User: What chemical problem does this site pose for a binder?

Expert: The target is the IMS import disulfide relay-system CHCH-CHCH-like Cx9C domain-containing protein from Hanseniaspora. Its largely helical surface mixes hydrophobic side chains with many asparagines and glutamines, so a binder must cover greasy patches without leaving buried polar groups unpaired. All structures and binding changes here are computed, not measured in a laboratory.

User: I have a 63-residue minibinder to consider.

Target sequence: MSQQYSNDQDNFLNDLISNEILKNCSKENMALQQCVSINQLYKTGNNGKCVDEHIKYNDCVKNIKSIQGIMNNCKNLLQNYQSCIMTKQQEYFNETDEKEKKQKQLDASKVCFKELNELRECSIKQLK

Starting binder: QLLFPPNNLLFLIFRALELIDQGVPFDDDDDDDDDDDDDKKKELYALYDAIVFIVNEKAKKKQ

Co-folded model of the target and the binder:
């Protein structure tokens, strides 16, 4: 099911980064997506299939200048946002009402909006 | 063991690059010394599978 990949707080950054990958690595993206889909790896988990496609995808993506810029120049902000999200998710782990636990975990990125916004601003500067 | 990874491409990419920097390979098992390496290798594949999934879901939604 694909809906667990939709997160409104992260949608802006995901749009930016997906566009960079599609602009710079479209062939590698198509090859990996097709191999993963043909082998149904989203359903079964990947236990070492599509090796060459993964290598080429990694090599292409890691060399995108804007992504390198984000990873090098916005690293602390990315780690701050990630740490905030993980801390809030951990605070909700002991919640016994399963429905409320899931709702609070989904709200974690709303709580971390300051950290997210700082990461967004830094990331935009690298997209040149 | 409740995994709730944020569906943020930057987190996924950052973690994947971190594993690569630690020396986790895609293809060479080497015979492993250690079962933890197998878990990290599985994580590395899962990270890129999730990355490509999100990228293609975004591409589908752009009309």
């Amino acid at each position: 099911m694909s809906q667990q990949y939709s997160n409104d707080q992260d949608n802006f950054l995901n749009d930016l980064i997906s566009n960079e990958i599609l602009k710079n690595c479209s062939k590698e993206n198509m090859a990996l997506q097709q191999c993963v889909s043909i082998n149904q790896l989203y359903k079964t988990g990947n236990n070492g299939k599509c090796v060459d496609e993964h290598i080429k995808y990694n090599d292409c993506v890691k060399n995108i200048k804007s992504i390198q810029g984000i990873m090098n120049n916005c690293k602390n902000l990315l780690q701050n946002y990630q740490s905030c999200i993980m801390t809030k998710q951990q605070e909700y782990f002991n919640e016994t009402d399963e429905k409320e636990k899931k709702q609070k975990q989904l709200d974690a990125s709303k709580v971390c909006f300051k950290e997210l916004n700082e990461l967004r601003e830094c990331s935009i500067k690298q997209l040149k | 063991q409740l995994l709730f990874p944020p569906n943020n491409l930057l987190f996924l990419i950052f973690r994947a690059l971190e594993l690569i920097d630690q020396g986790v390979p895609f293809d060479d098992d080497d015979d492993d010394d250690d079962d933890d390496d197998d878990d990290k290798k599985k994580e590395l594949y899962a990270l890129y599978d999730a990355i490509v999934f999100i990228v293609n879901e975004k591409a589908k939604k752009k009309q």

Each variant mutates the running best binder, initially this one, and is compared with it. What about N to S at position 8 with I to W at position 13? N8 hydrogen-bonds to target D10, and I13 packs against target I67 and M71.

Expert: Predicted binding is much weaker, with no reliable pose. Tryptophan may be too bulky there, though the shorter serine could also contribute.

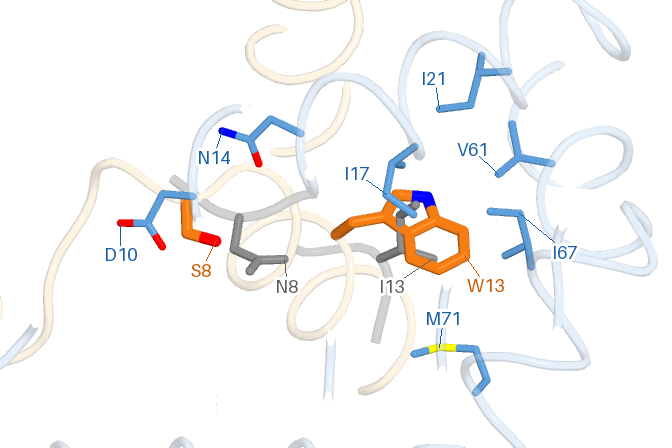
Mutations at binder positions 8 and 13 near target D10, I67 and M71, with old side chains gray, new ones orange and target residues blue. Here and below, any dashes link polar atoms that lie close in one sampled model; a bond that most other predictions lack is treated as absent in the text.

User: And N to R at position 7 with L to P at position 9? Both old residues make backbone hydrogen bonds to target N14, and L9 lies against target N14, I17 and S18.

Expert: The modelled interface deteriorates. Both bonds disappear, R7 only grazes the target, and P9 keeps target N14 and I17 but loses S18. Proline's constrained backbone, which lacks an amide hydrogen, may be responsible.

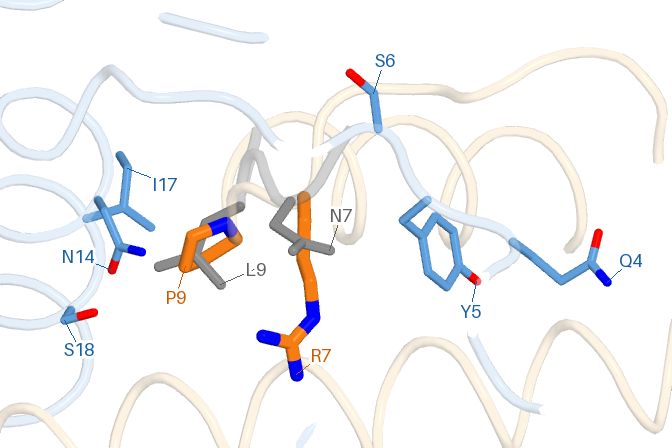
Mutations at binder positions 7 and 9 near target Y5, N14, I17 and S18.

User: What about L to Y at position 9, in that same spot, with I to H at position 20, which touches target N58?

Expert: This variant is expected to be a much weaker binder and has no dependable pose. Tyrosine may crowd the space leucine fills, but histidine's part is unresolved.

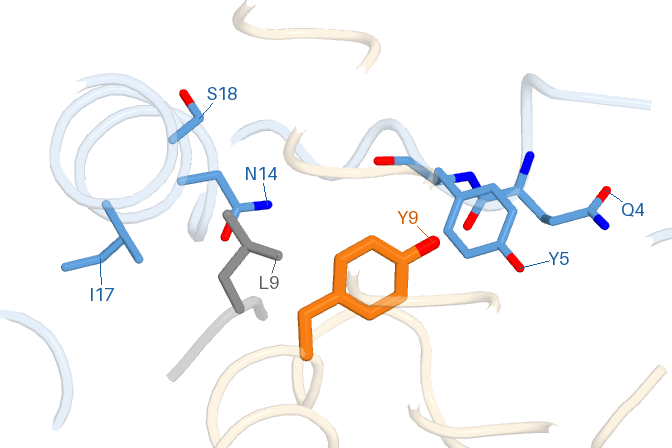
L to Y at position 9, overlaid on the earlier pose, near target N14, I17 and S18.

User: Consider Y to I at position 45 and K to N at position 62. Y45 contacts target N46, G48 and H54; binder K62 brushes target N19.

Expert: Predicted binding is about the same. I45 retains only target H54, N62 has no consistent partner, and some contacts elsewhere fade. The tyrosine ring appears dispensable, but the running best stays.

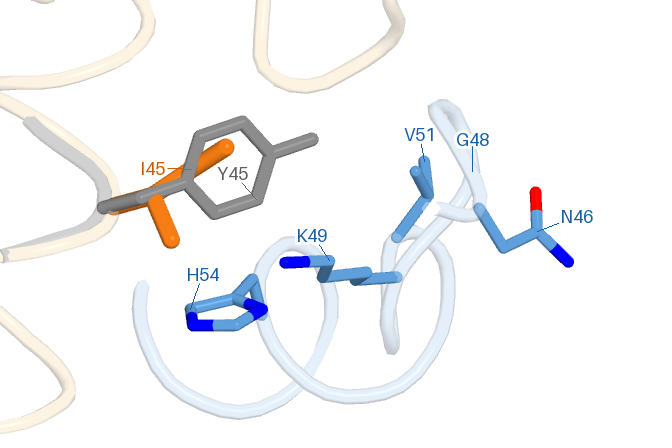
Y to I at position 45 near target N46, G48 and H54.

User: How about L to M at position 2 and I to L at position 54? L2 rests on target F93, while I54 skims target N14.

Expert: The modelled interface holds level, so neither mutation is kept. Neither new residue contacts the target steadily, suggesting that these positions are peripheral.

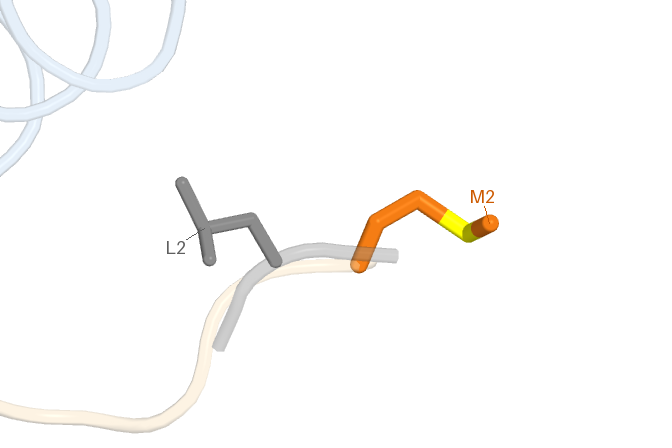
L to M at position 2, with the old binder overlaid on the new pose and no target residue close enough to draw.

User: Suppose L to Y at position 9, beside target N14, I17 and S18, comes with I to T at position 54, at the edge of target N14.

Expert: Predicted binding is far weaker, and no pose is trustworthy. Tyrosine has now fared this way with different partners, making its bulk the likelier cause.

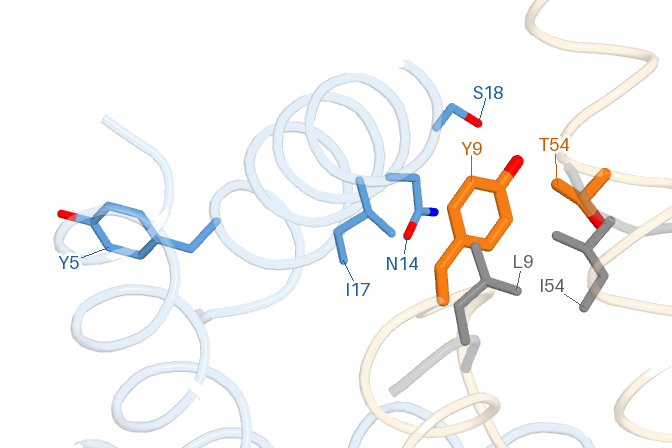
Mutations at binder positions 9 and 54 near target N14, I17 and S18.

User: What of F to K at position 14 and A to F at position 50? F14 lies across target M71, K75, L78 and Q79; A50 has no regular contact.

Expert: The modelled interface improves, and this becomes the running best. K14 packs against target M71 and L78 and hydrogen-bonds to Q82, while binder K62 gains a bond to target N19. Lysine's hydrocarbon stem and charged tip plausibly suit this mixed patch. F50 finds no steady partner, but the mutations' effects cannot be separated.

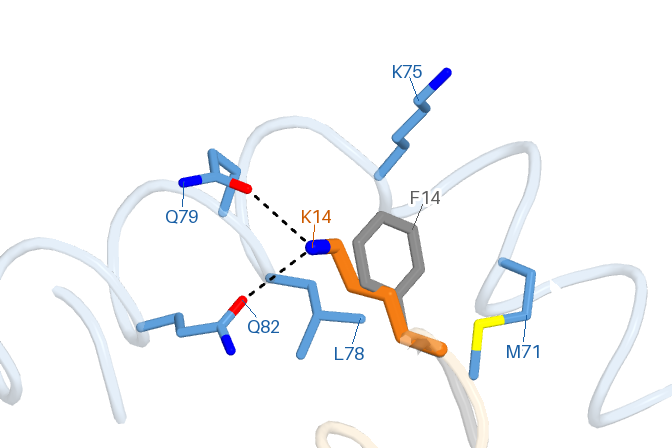
F to K at position 14 near target M71, L78, Q79 and Q82.

User: On that background, take Q to N at position 1 with L to P at position 9. Q1 has no stable contact; L9 retains its backbone bond to target N14.

Expert: A weaker binder is expected. N1 merely brushes target Y92, and P9 again lacks the N14 bond and S18 contact, which probably explains the decline.

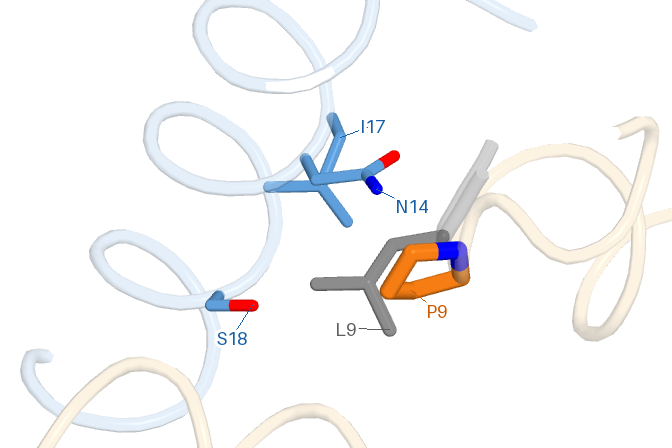
L to P at position 9 near target N14, I17 and S18.

User: And L to F at position 17 with A to E at position 46? L17 lightly touches target N58, K62 and M71; A46 has no steady partner.

Expert: Predicted binding hardly changes. F17 packs against target V61, K62, I67 and M71, and E46 hydrogen-bonds to the backbone of target N46. The contacts do not explain the lack of gain, and neither mutation is retained.

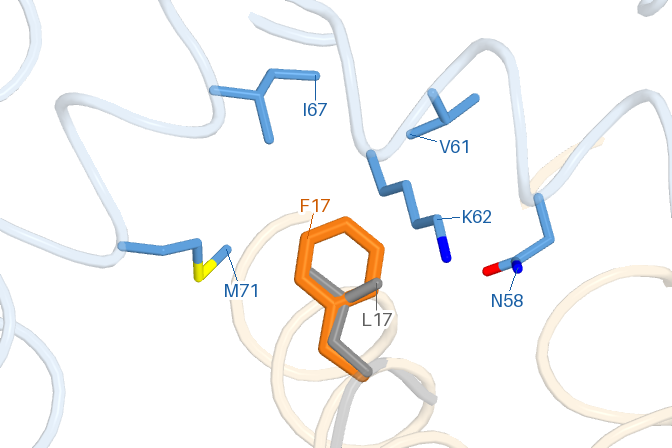
L to F at position 17 near target V61, K62, I67 and M71.

User: What about K to A at position 42 and F to E at position 53? K42 grazes target N46 and N47, and F53 sits against target Y42.

Expert: The modelled interface deteriorates sharply, leaving no credible pose. Replacing an aromatic contact with a charge is a plausible cause, although losing lysine may matter too.

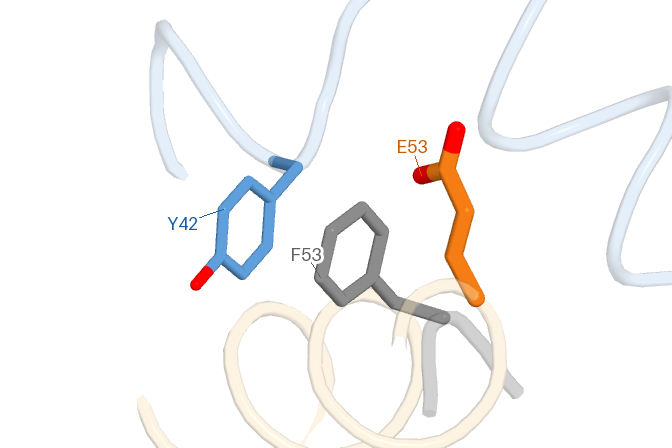
F to E at position 53, overlaid on the earlier pose, beside target Y42.

User: How does F to M at position 4 fare with L to P at position 9? Their backbones bond to target Q89 and N14, respectively.

Expert: Predicted binding is weaker. M4 preserves its bond, but both P9 and binder N7 lose theirs to target N14. Proline is common to several weaker variants, so it is the main suspect.

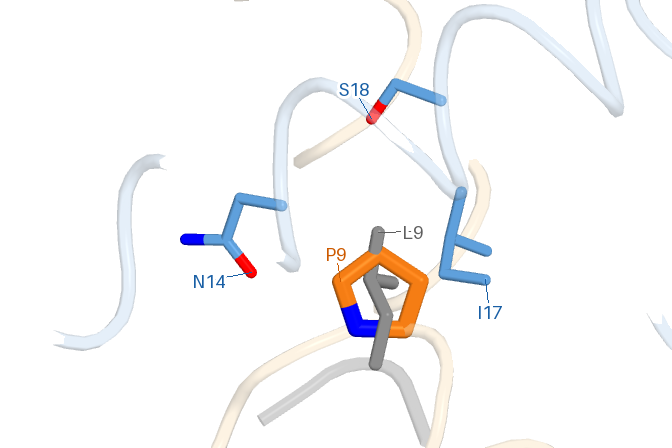
L to P at position 9 beside target N14, I17 and S18.

User: Consider Y to V at position 48 and K to Y at position 62. Y48 packs on target Y57 and N58 and hydrogen-bonds to N58; binder K62 bonds to target N19.

Expert: This one is expected to bind more weakly. V48 contacts target H54, Y57 and N58, while Y62 just skims D15. Both hydrogen bonds vanish, and either loss could contribute.

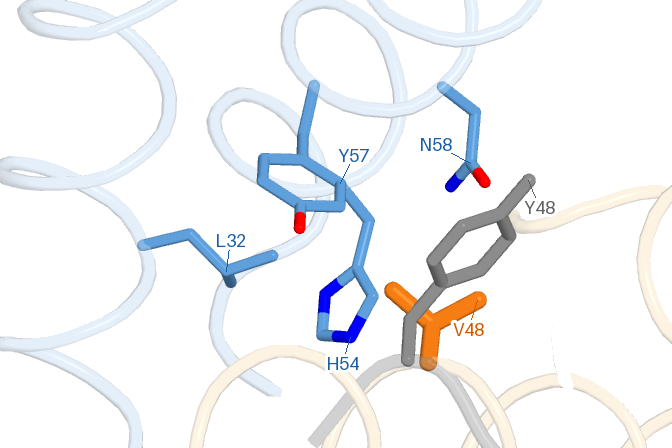
Y to V at position 48 near target H54, Y57 and N58.

User: And I to S at position 13, against target I67 and M71, with F to L at position 53, against target Y42?

Expert: Predicted binding is much weaker, without a convincing pose. Serine would leave a hydrophobic patch underfilled, and leucine removes an aromatic ring; either might be costly.

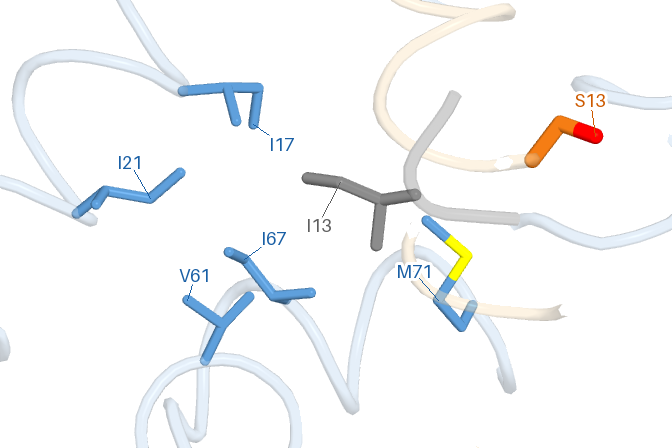
I to S at position 13, overlaid on the earlier pose, near target I67 and M71.

User: What about N to S at position 56 and K to Y at position 58? N56 touches target Q33. K58 hydrogen-bonds to target N11, lies along N14, D15 and S18, and forms a salt bridge with D15.

Expert: Predicted binding is stronger, making this the running best. S56 hydrogen-bonds to target N29. Y58 keeps the bond to target N11 and packs along N11, N14, D15 and S18, while binder K62 takes over the D15 salt bridge. The ring may add coverage without sacrificing polar pairing, though neither mutation can be credited alone.

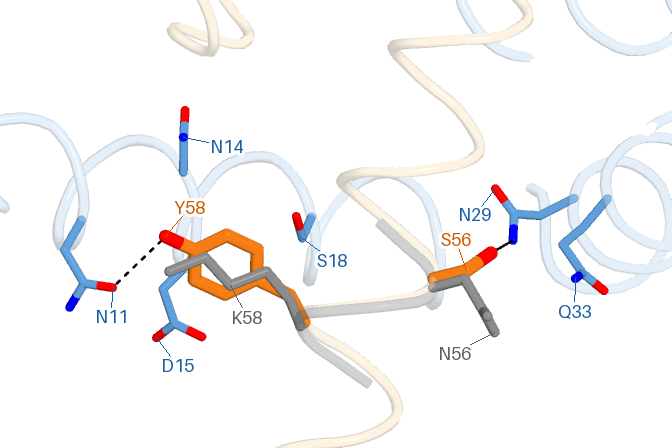
Mutations at binder positions 56 and 58 near target N11, D15, N29 and Q33.

User: From there, take Q to N at position 1 and L to F at position 17. Q1 now grazes target Q89, Y92 and Q105; L17 contacts target K62.

Expert: The modelled interface is essentially unchanged, so the running best stands. N1 remains marginal. F17 again reaches target V61, K62, I67 and M71, but binder I13 loses target I67, perhaps offsetting the added packing.

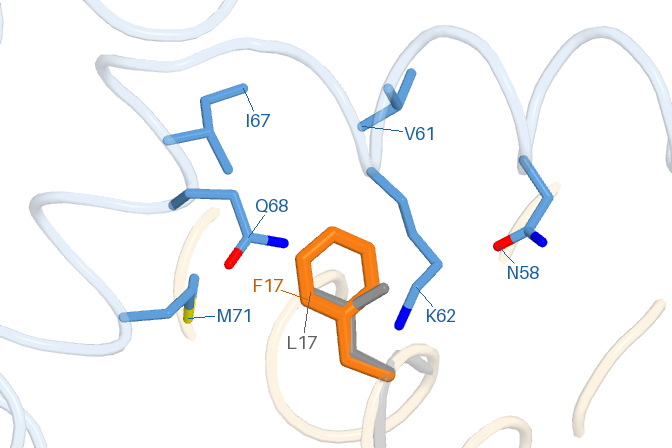
L to F at position 17 beside target V61, K62, I67 and M71.

User: How about L to A at position 3 and F to E at position 4? L3 now packs against target Y92, Q105 and A108, and F4 against I85, K88, A108 and V111. Both backbones bond to target Q89.

Expert: A far weaker binder is expected, with no reliable pose. Shrinking one side chain and charging the other probably strips this loop of its hydrophobic grip.

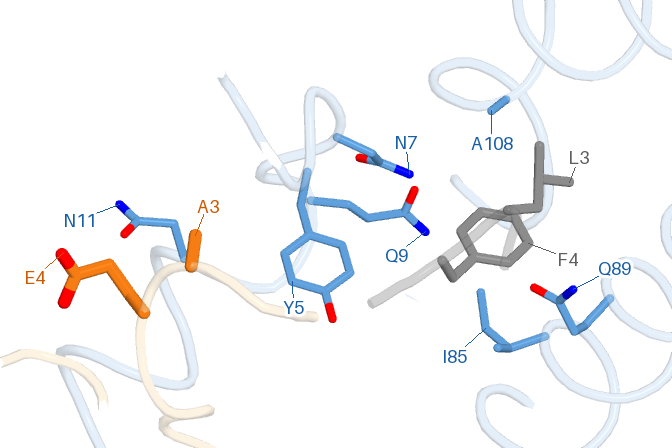
Mutations at binder positions 3 and 4, overlaid on the earlier pose, near target I85, Q89 and A108.

User: And F to Y at position 11 with V to W at position 55? F11 contacts target L78, Y81 and Q82; V55 contacts target S18, I21 and L22.

Expert: The modelled interface deteriorates greatly, and the pose becomes uncertain. A buried hydroxyl or an oversized tryptophan could each be responsible.

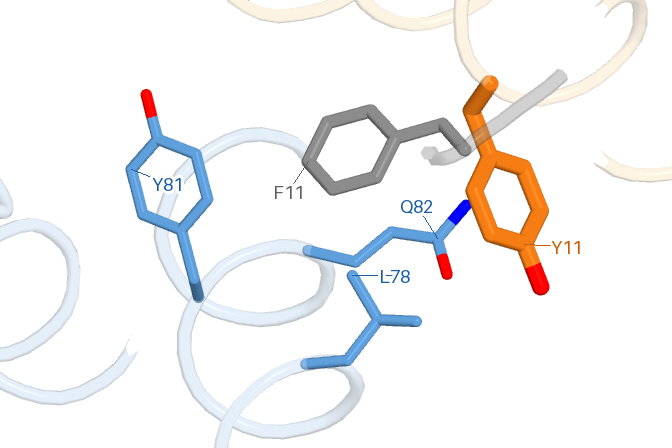
F to Y at position 11, overlaid on the earlier pose, near target L78, Y81 and Q82.

User: What of N to L at position 7, whose backbone bonds to target N14, and I to E at position 13, against target I67 and M71?

Expert: Predicted binding is far weaker, with no dependable pose. Glutamate would bury a charge among hydrophobic groups. Together with the tryptophan and serine results, this suggests that position 13 needs both the right size and nonpolar character, although each had a companion mutation.

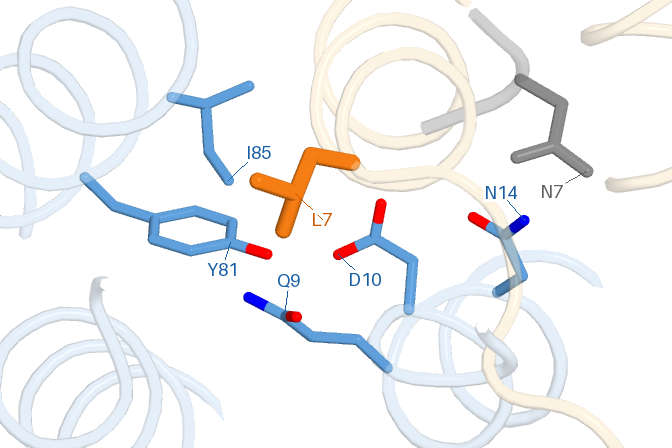
N to L at position 7, overlaid on the earlier pose, near target D10 and N14.

User: And L to F at position 9 with Y to T at position 58? L9 meets target N14, I17 and S18; Y58 spans target N11 to S18 and bonds to N11.

Expert: This is expected to be a much weaker binder, again lacking a credible pose. Phenylalanine may crowd the site as tyrosine seems to, and threonine may lack the reach of lysine or tyrosine.

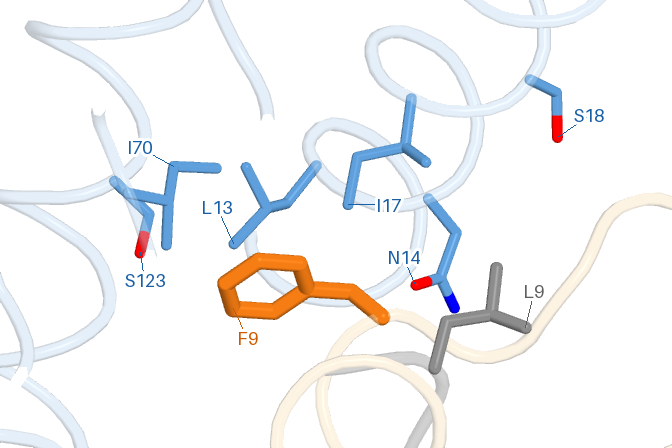
L to F at position 9 near target N14, I17 and S18.

User: Which design is best overall, and what does this target want?

Expert: The best carries F to K at position 14, A to F at position 50, N to S at position 56 and K to Y at position 58. Its modelled interface is confident and improves on the start.

Final binder: QLLFPPNNLLFLIKRALELIDQGVPFDDDDDDDDDDDDDKKKELYALYDFIVFIVSEYAKKKQ

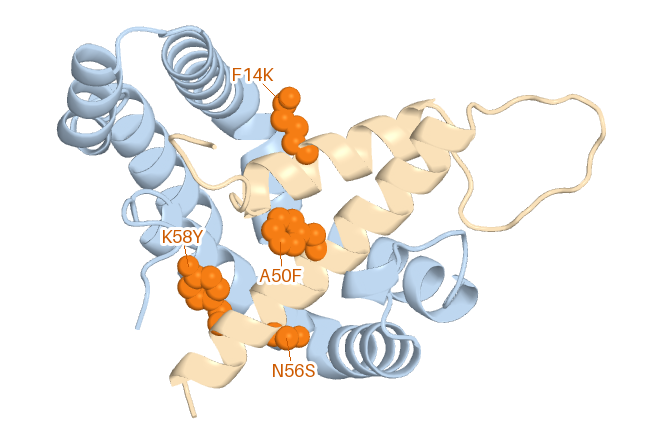
The final complex, with the target pale blue, the binder pale orange and side chains that differ from the start as orange spheres.

The predictions favor medium-sized aliphatic side chains at binder positions 9 and 13, against target I17, I67 and M71, with the backbone bonds to target N14 intact. They also favor retaining hydrophobic L3, F4, F11 and V55, aromatic F53 against target Y42, and Y48 bonded to target N58, although all this evidence comes from paired mutations.

Where the surface is more polar, they favor side chains that both pack and hydrogen-bond, such as binder K14 and Y58, alongside S56 facing target N29 and K62 pairing with target D15. Binder positions 1, 2, 17, 45 and 46 appear more tolerant. The predictions argue against proline or aromatic rings at position 9, bulky or polar residues at position 13, and acidic replacements for the phenylalanines at positions 4 and 53.